# Mutating an antibody Fv against a Blastocystis ferredoxin-type protein

The target is a 2Fe-2S ferredoxin-type domain-containing protein from Blastocystis hominis.

Target sequence: MAFLLRSVPLLTKRTCYSVFTRQFGVEFKLHSVADEDTIDVEADKGLTLLDVCQNEGVDVTAVCGGGGSCGSCNVILPQDLFDALPPAKEQEAELLNTVVFGRKPTSRLACCVKISEKFAGKTIEVPLPL

Starting Fv, numbered sequentially along each chain: VH: EVQLVESGGGVVQPGRSLRLSCAASGFTFSDYLMHWVRQAPGKGPEWVAVIRGEGRNSHSADSVKGRFTISRDNSFNTLYLQMNSLGPEDTAVYYCARGLGTIGGGISPFAFDFWGQGTLVTVSS VL: QSVLTQPPSVSGAPGQRVTISCTGSSSNSGKYGLVHWYQQLPGRAPKLLIFDNNKRASGVPDRFSGSKSGTSASLAITGLQTEDEAYYYCQSKDNELPALVFGGGTKVTVL

Every structure and outcome here is a computed view of the interface, not a laboratory measurement.

## Design 1: VL p.Gly30Val

VL Gly30, in CDR-L1, has no stable contact with the target. The predicted effect of valine on binding is favorable, and this design becomes the template, the basis for further mutations. Val30 makes no stable contact either, so the contacts leave the gain unexplained.

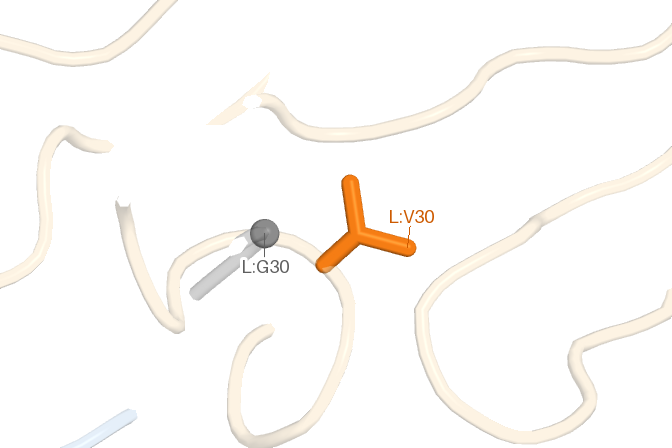
VL p.Gly30Val, old side chain gray and new orange, with no target residue (blue in other close-ups) near enough to draw. These views use one predicted model apiece and draw its polar contacts as dashes; only those that persist from model to model count as bonds in the text.

## Design 2: VH p.Ile103Met and p.Gly105Pro

In CDR-H3, VH Ile103 rests against target Ser72, while VH Gly105 has no regular partner. The variant is predicted to bind about as strongly as the template, which stays. Met103 only grazes target Cys70 and Val99, and Pro105 target Ser69 and Leu95, probably too lightly to help.

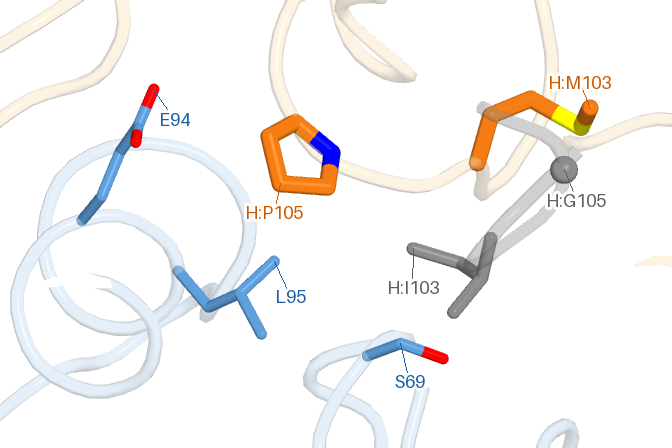
VH p.Ile103Met and p.Gly105Pro with target Ser69, Glu94 and Leu95.

## Design 3: VH p.Gly105Pro and p.Ala111Gly

Neither original CDR-H3 residue consistently touches the target. Against the template, predicted binding is roughly equivalent, and neither mutation is kept. Pro105 brushes target Ser69 and Gly111 finds no partner, so little is added.

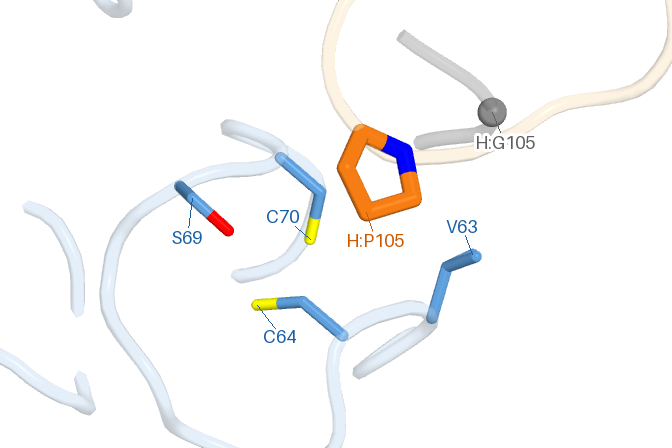
VH p.Gly105Pro with target Val63, Cys64, Ser69 and Cys70.

## Design 4: VH p.Ser58Ile, p.Gly104Ser and p.Phe110Trp; VL p.Asn95Asp

VH Phe110, in CDR-H3, lies against target Val99, Phe101 and Leu130. The others touch the target lightly: VH Ser58 at Leu128, VH Gly104 at Val63 and Cys70, and VL Asn95 at Leu96, Asn97 and Arg103. So mutated, the Fv is expected to bind more strongly, and it becomes the template.

Trp110 still meets target Phe101 and Leu130 and adds a hydrogen bond to the Val99 backbone, something its ring NH allows and phenylalanine's ring cannot. Ile58 skims target Pro129, Asp95 skims target Arg103, and Ser104 has no lasting contact.

The pose also shifts. VH Arg52 trades its salt bridge with target Asp59 for a hydrogen bond to the Leu130 backbone, and VH Asn57 loses its bond to target Pro129 and gains one to Thr61. Tryptophan plausibly contributes, but no mutation can be credited alone.

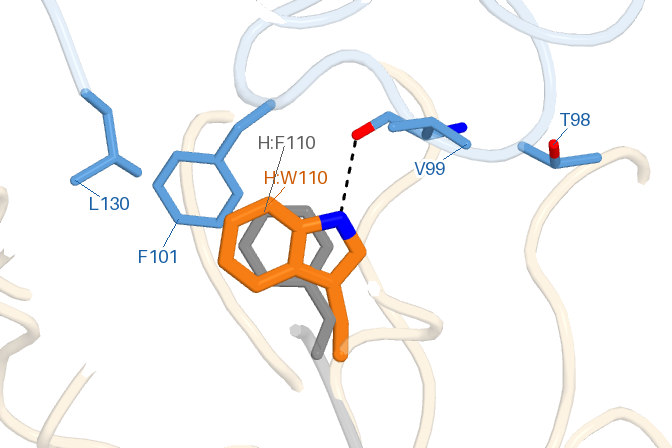
VH p.Phe110Trp with target Thr98, Val99, Phe101 and Leu130.

## Design 5: VH p.Arg52Phe, p.Ser104Gly and p.Gly105Thr; VL p.Tyr32Trp

VH Arg52, in CDR-H2, presses on target Leu130 and hydrogen-bonds to its backbone. VL Tyr32 meets target Asn97, while VH Ser104 and Gly105 lack stable partners. Together the mutations are a large predicted loss for binding and are dropped.

Phe52 and Trp32 retain the packing, Gly104 grazes target Cys70, and Thr105 adds no contact. However, Phe52 cannot make arginine's hydrogen bond, VH Val50 and His59 leave target Leu130, and VH Asn57 loses target Thr61. A loosened CDR-H2 is the likely cause, though Phe52 is not tested alone.

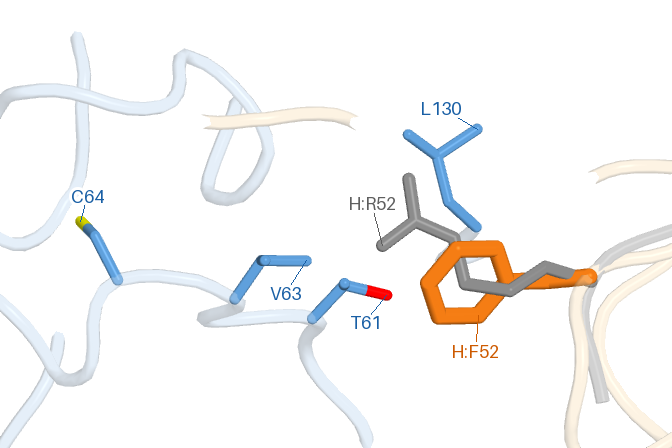
VH p.Arg52Phe with target Thr61, Val63, Cys64 and Leu130.

## Design 6: VH p.Arg56Tyr; VL p.Leu100Gly

VH Arg56, in CDR-H2, forms a salt bridge with target Asp59, and VL Leu100, in CDR-L3, sits against target Phe101. The variant is predicted to associate far less readily than the template and is set aside. Its pose is too uncertain to read contacts from. Losing the charge, the hydrophobic side chain or both could be responsible.

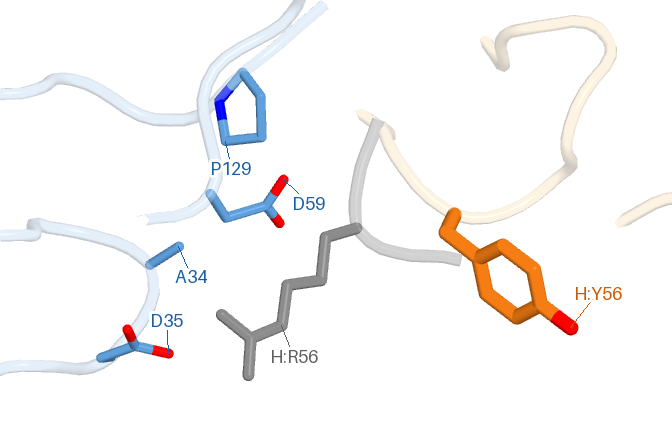
VH p.Arg56Tyr laid onto the template's pose, with target Ala34, Asp35, Asp59 and Pro129.

## Design 7: VL p.Leu100Val

Here VL Leu100, the neighbor of target Phe101, changes alone. The computed effect on binding is unfavorable, so leucine stays. Val100 still reaches Phe101, while VH Ile107 loses target Val99. The shorter, beta-branched valine probably fits the aromatic ring less snugly.

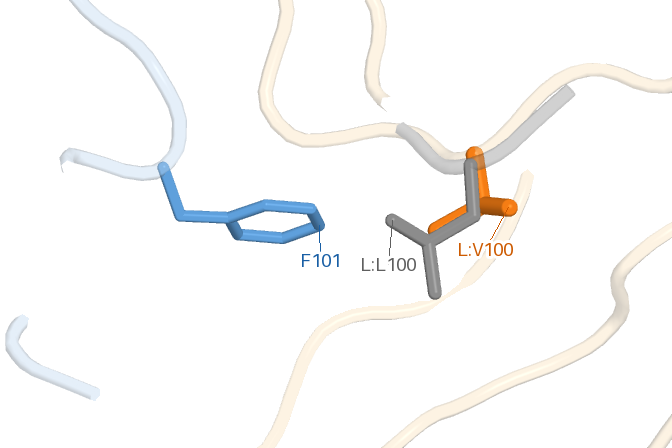
VL p.Leu100Val with target Phe101.

## Design 8: VL p.Asp95Asn and p.Leu97Arg

In CDR-L3, VL Asp95 and Leu97 just reach target Arg103 and Gly102, respectively. Modelled binding is about as strong as the template's, and the pair is not adopted. Asn95 packs against target Asn97 and Arg103 and hydrogen-bonds to the Asn97 backbone, while Arg97 skims target Gly102 and Arg103. VH His59 and Trp110 gain contacts too, so extra contacts need not improve a design.

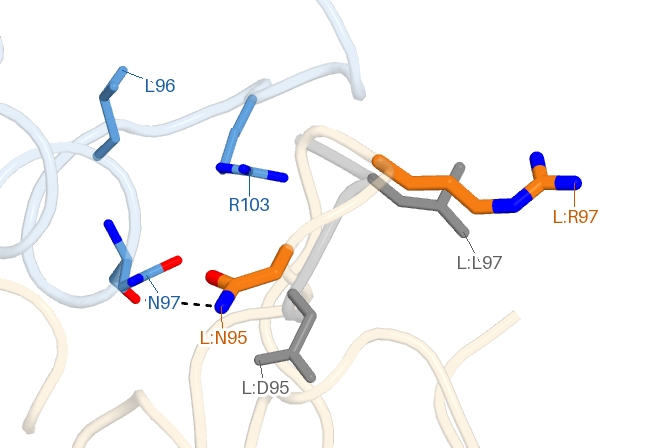
VL p.Asp95Asn and p.Leu97Arg with target Leu96, Asn97 and Arg103.

## Design 9: VH p.Ser104Gly

This reversion removes VH Ser104, which has no consistent target contact. Variant and template are about equivalent in predicted binding, so serine remains. Gly104 brushes target Val63 and Cys70, and either small residue seems acceptable. VH Ile107 again loses target Val99, suggesting that this contact alone does not explain design 7.

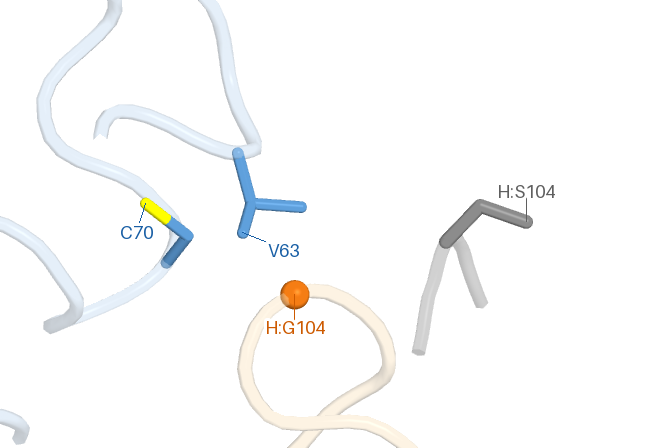
VH p.Ser104Gly with target Val63 and Cys70.

## Design 10: VH p.Asn57Gly; VL p.Leu100Val

VH Asn57, in CDR-H2, hydrogen-bonds to target Thr61 and lies against Pro129 and Leu130; VL Leu100 meets target Phe101. With both mutations, the Fv is expected to bind less strongly, and the template stands. Gly57 loses the hydrogen bond and most of the packing, while Val100 keeps its partner. Valine is already unfavorable alone, so glycine's share is unclear.

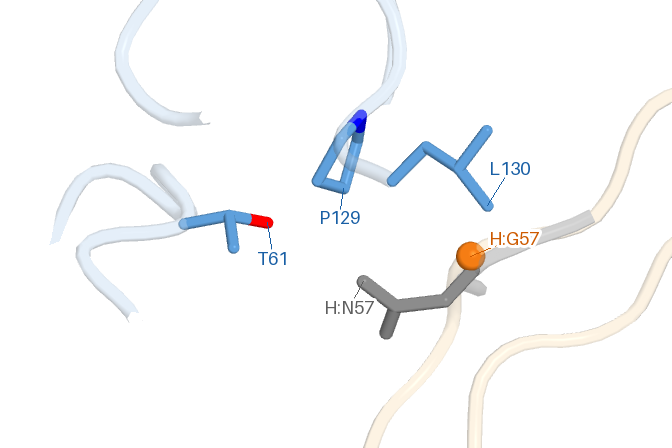
VH p.Asn57Gly with target Thr61, Pro129 and Leu130.

## Design 11: VL p.Lys93Asp and p.Glu96Ser

In CDR-L3, VL Lys93 runs along target Thr98, Val99 and Val100, hydrogen-bonding to the Val100 backbone. VL Glu96 skims the target loop from Gly102 to Pro105. The pair is a large loss for predicted binding and is discarded. No reliable pose emerges. Short, negative aspartate probably cannot replace lysine's reach and bonding, although the serine may also matter.

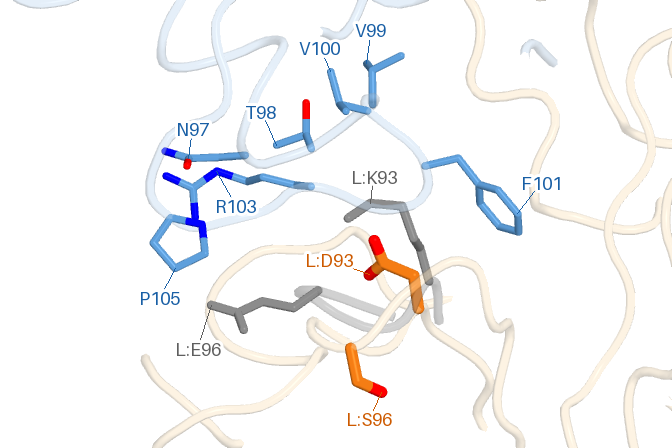
VL p.Lys93Asp and p.Glu96Ser laid onto the template's pose, with target Asn97 through Phe101, Arg103 and Pro105.

## Design 12: VH p.Ile103Met and p.Gly105Pro

The pair from design 2 returns, on a template where neither VH Ile103 nor Gly105 steadily touches the target. The variant is predicted to associate more readily and becomes the template.

Met103 nestles against target Gly71, Ser72 and Val99, with a backbone-to-backbone hydrogen bond to Gly71. Pro105 rests on target Ser69, and VH Leu33 gains target Leu130. Flexible methionine may adapt to this target loop while proline stiffens CDR-H3. The same pair was neutral earlier, so its value depends on the background, perhaps through the pose shift in design 4.

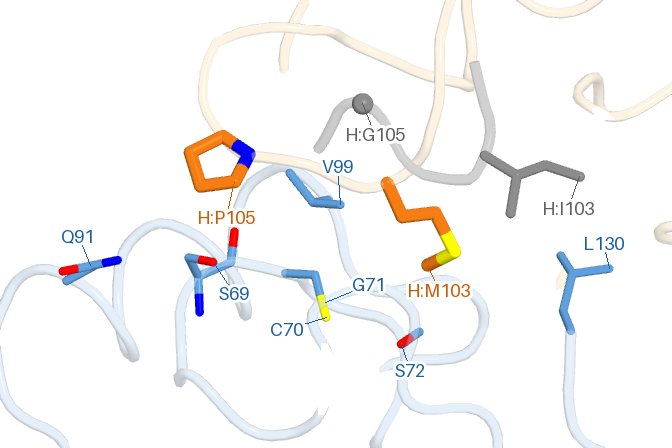
VH p.Ile103Met and p.Gly105Pro with target Ser69 through Ser72, Gln91, Val99 and Leu130.

## Design 13: VH p.Asn57Ile

VH Asn57 still bonds to target Thr61 and contacts Pro129 and Leu130. Isoleucine's predicted effect on binding is strongly unfavorable, and it is rejected. Of those partners, Ile57 keeps only Pro129. Glycine also lost the hydrogen bond, at less cost on an earlier template, so a branched, nonpolar side chain may additionally fit poorly here.

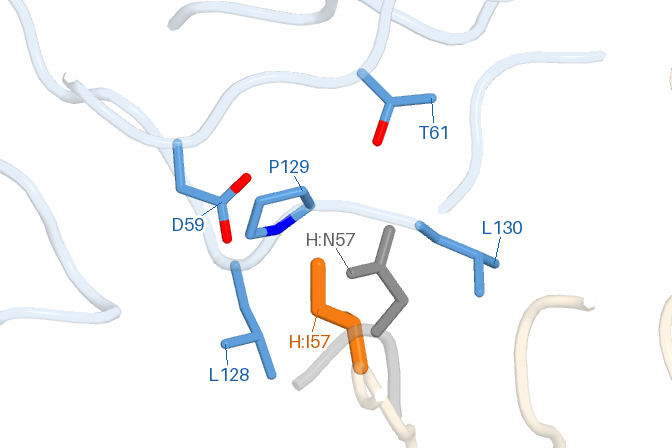
VH p.Asn57Ile with target Asp59, Thr61, Leu128, Pro129 and Leu130.

## Design 14: VH p.Asn57Glu

The same VH asparagine, touching target Thr61, Pro129 and Leu130, now becomes glutamate. The variant is predicted to bind far less strongly than the template, which is retained. Glu57 preserves all three contacts but puts a negative charge near target Asp59. VH Arg56 loses its salt bridge to that aspartate, and VH Leu33 leaves target Leu130. Repulsion likely outweighs the preserved hydrogen bond.

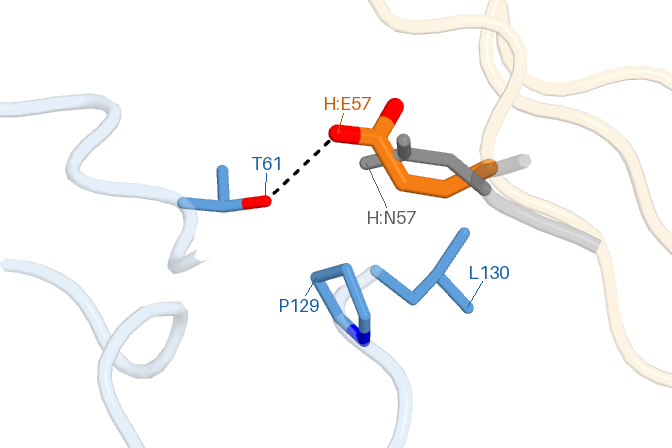
VH p.Asn57Glu with target Thr61, Pro129 and Leu130.

## Design 15: VH p.Pro105Phe

VH Pro105 sits against target Ser69. Compared with the template, modelled binding with phenylalanine is weaker, so proline stays. Phe105 finds no stable partner, and the cost may reflect both the lost packing and a less constrained loop.

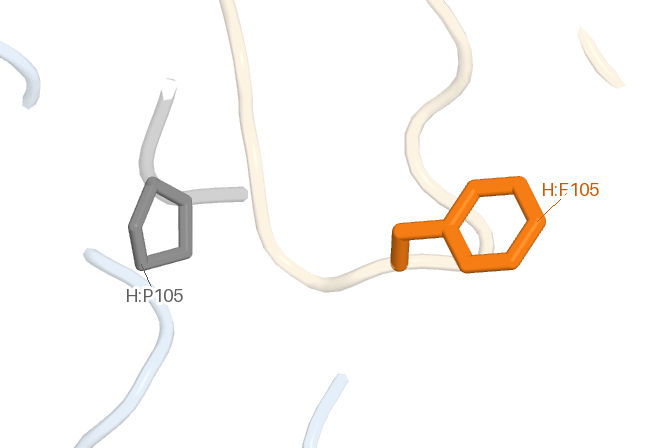
VH p.Pro105Phe, with no target residue near enough to draw.

## The resulting Fv

Design 12 is the best overall, with a confidently modelled interface and far better predicted binding than the start. It carries VH p.Ser58Ile, p.Ile103Met, p.Gly104Ser, p.Gly105Pro and p.Phe110Trp, plus VL p.Gly30Val and p.Asn95Asp.

Final sequence: VH: EVQLVESGGGVVQPGRSLRLSCAASGFTFSDYLMHWVRQAPGKGPEWVAVIRGEGRNIHSADSVKGRFTISRDNSFNTLYLQMNSLGPEDTAVYYCARGLGTMSPGISPWAFDFWGQGTLVTVSS VL: QSVLTQPPSVSGAPGQRVTISCTGSSSNSVKYGLVHWYQQLPGRAPKLLIFDNNKRASGVPDRFSGSKSGTSASLAITGLQTEDEAYYYCQSKDDELPALVFGGGTKVTVL

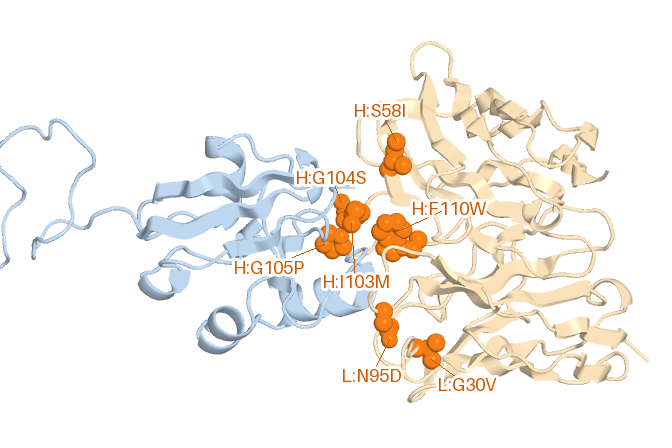
The final complex, target pale blue and Fv pale orange, with side chains that differ from the start as orange spheres.

## What this target wants from a binder

The predictions favor hydrophobic cover for target Phe101 and Leu130. VH Val50 and Trp110 reach both, and VL Leu100 serves Phe101 better than valine does. They also favor designs offering hydrogen-bond donors to the target backbone: VH Arg52 to Leu130, VH Trp110 to Val99 and VL Lys93 to Val100.

Near target Asp35, Asp59 and Thr61, the favored arrangement is positive VH Arg56 beside neutral, polar VH Asn57. Along target Ser69 to Ser72, VH Met103 and Pro105 help as a pair once design 4's mutations are present. VL Val30 is favored without a stable contact.

The predictions argue against glutamate or isoleucine at VH 57, phenylalanine at VH 105 and a smaller residue at VL 100. They also caution against replacing VH Arg52, VH Arg56 or VL Lys93, though that evidence comes only from combined mutations.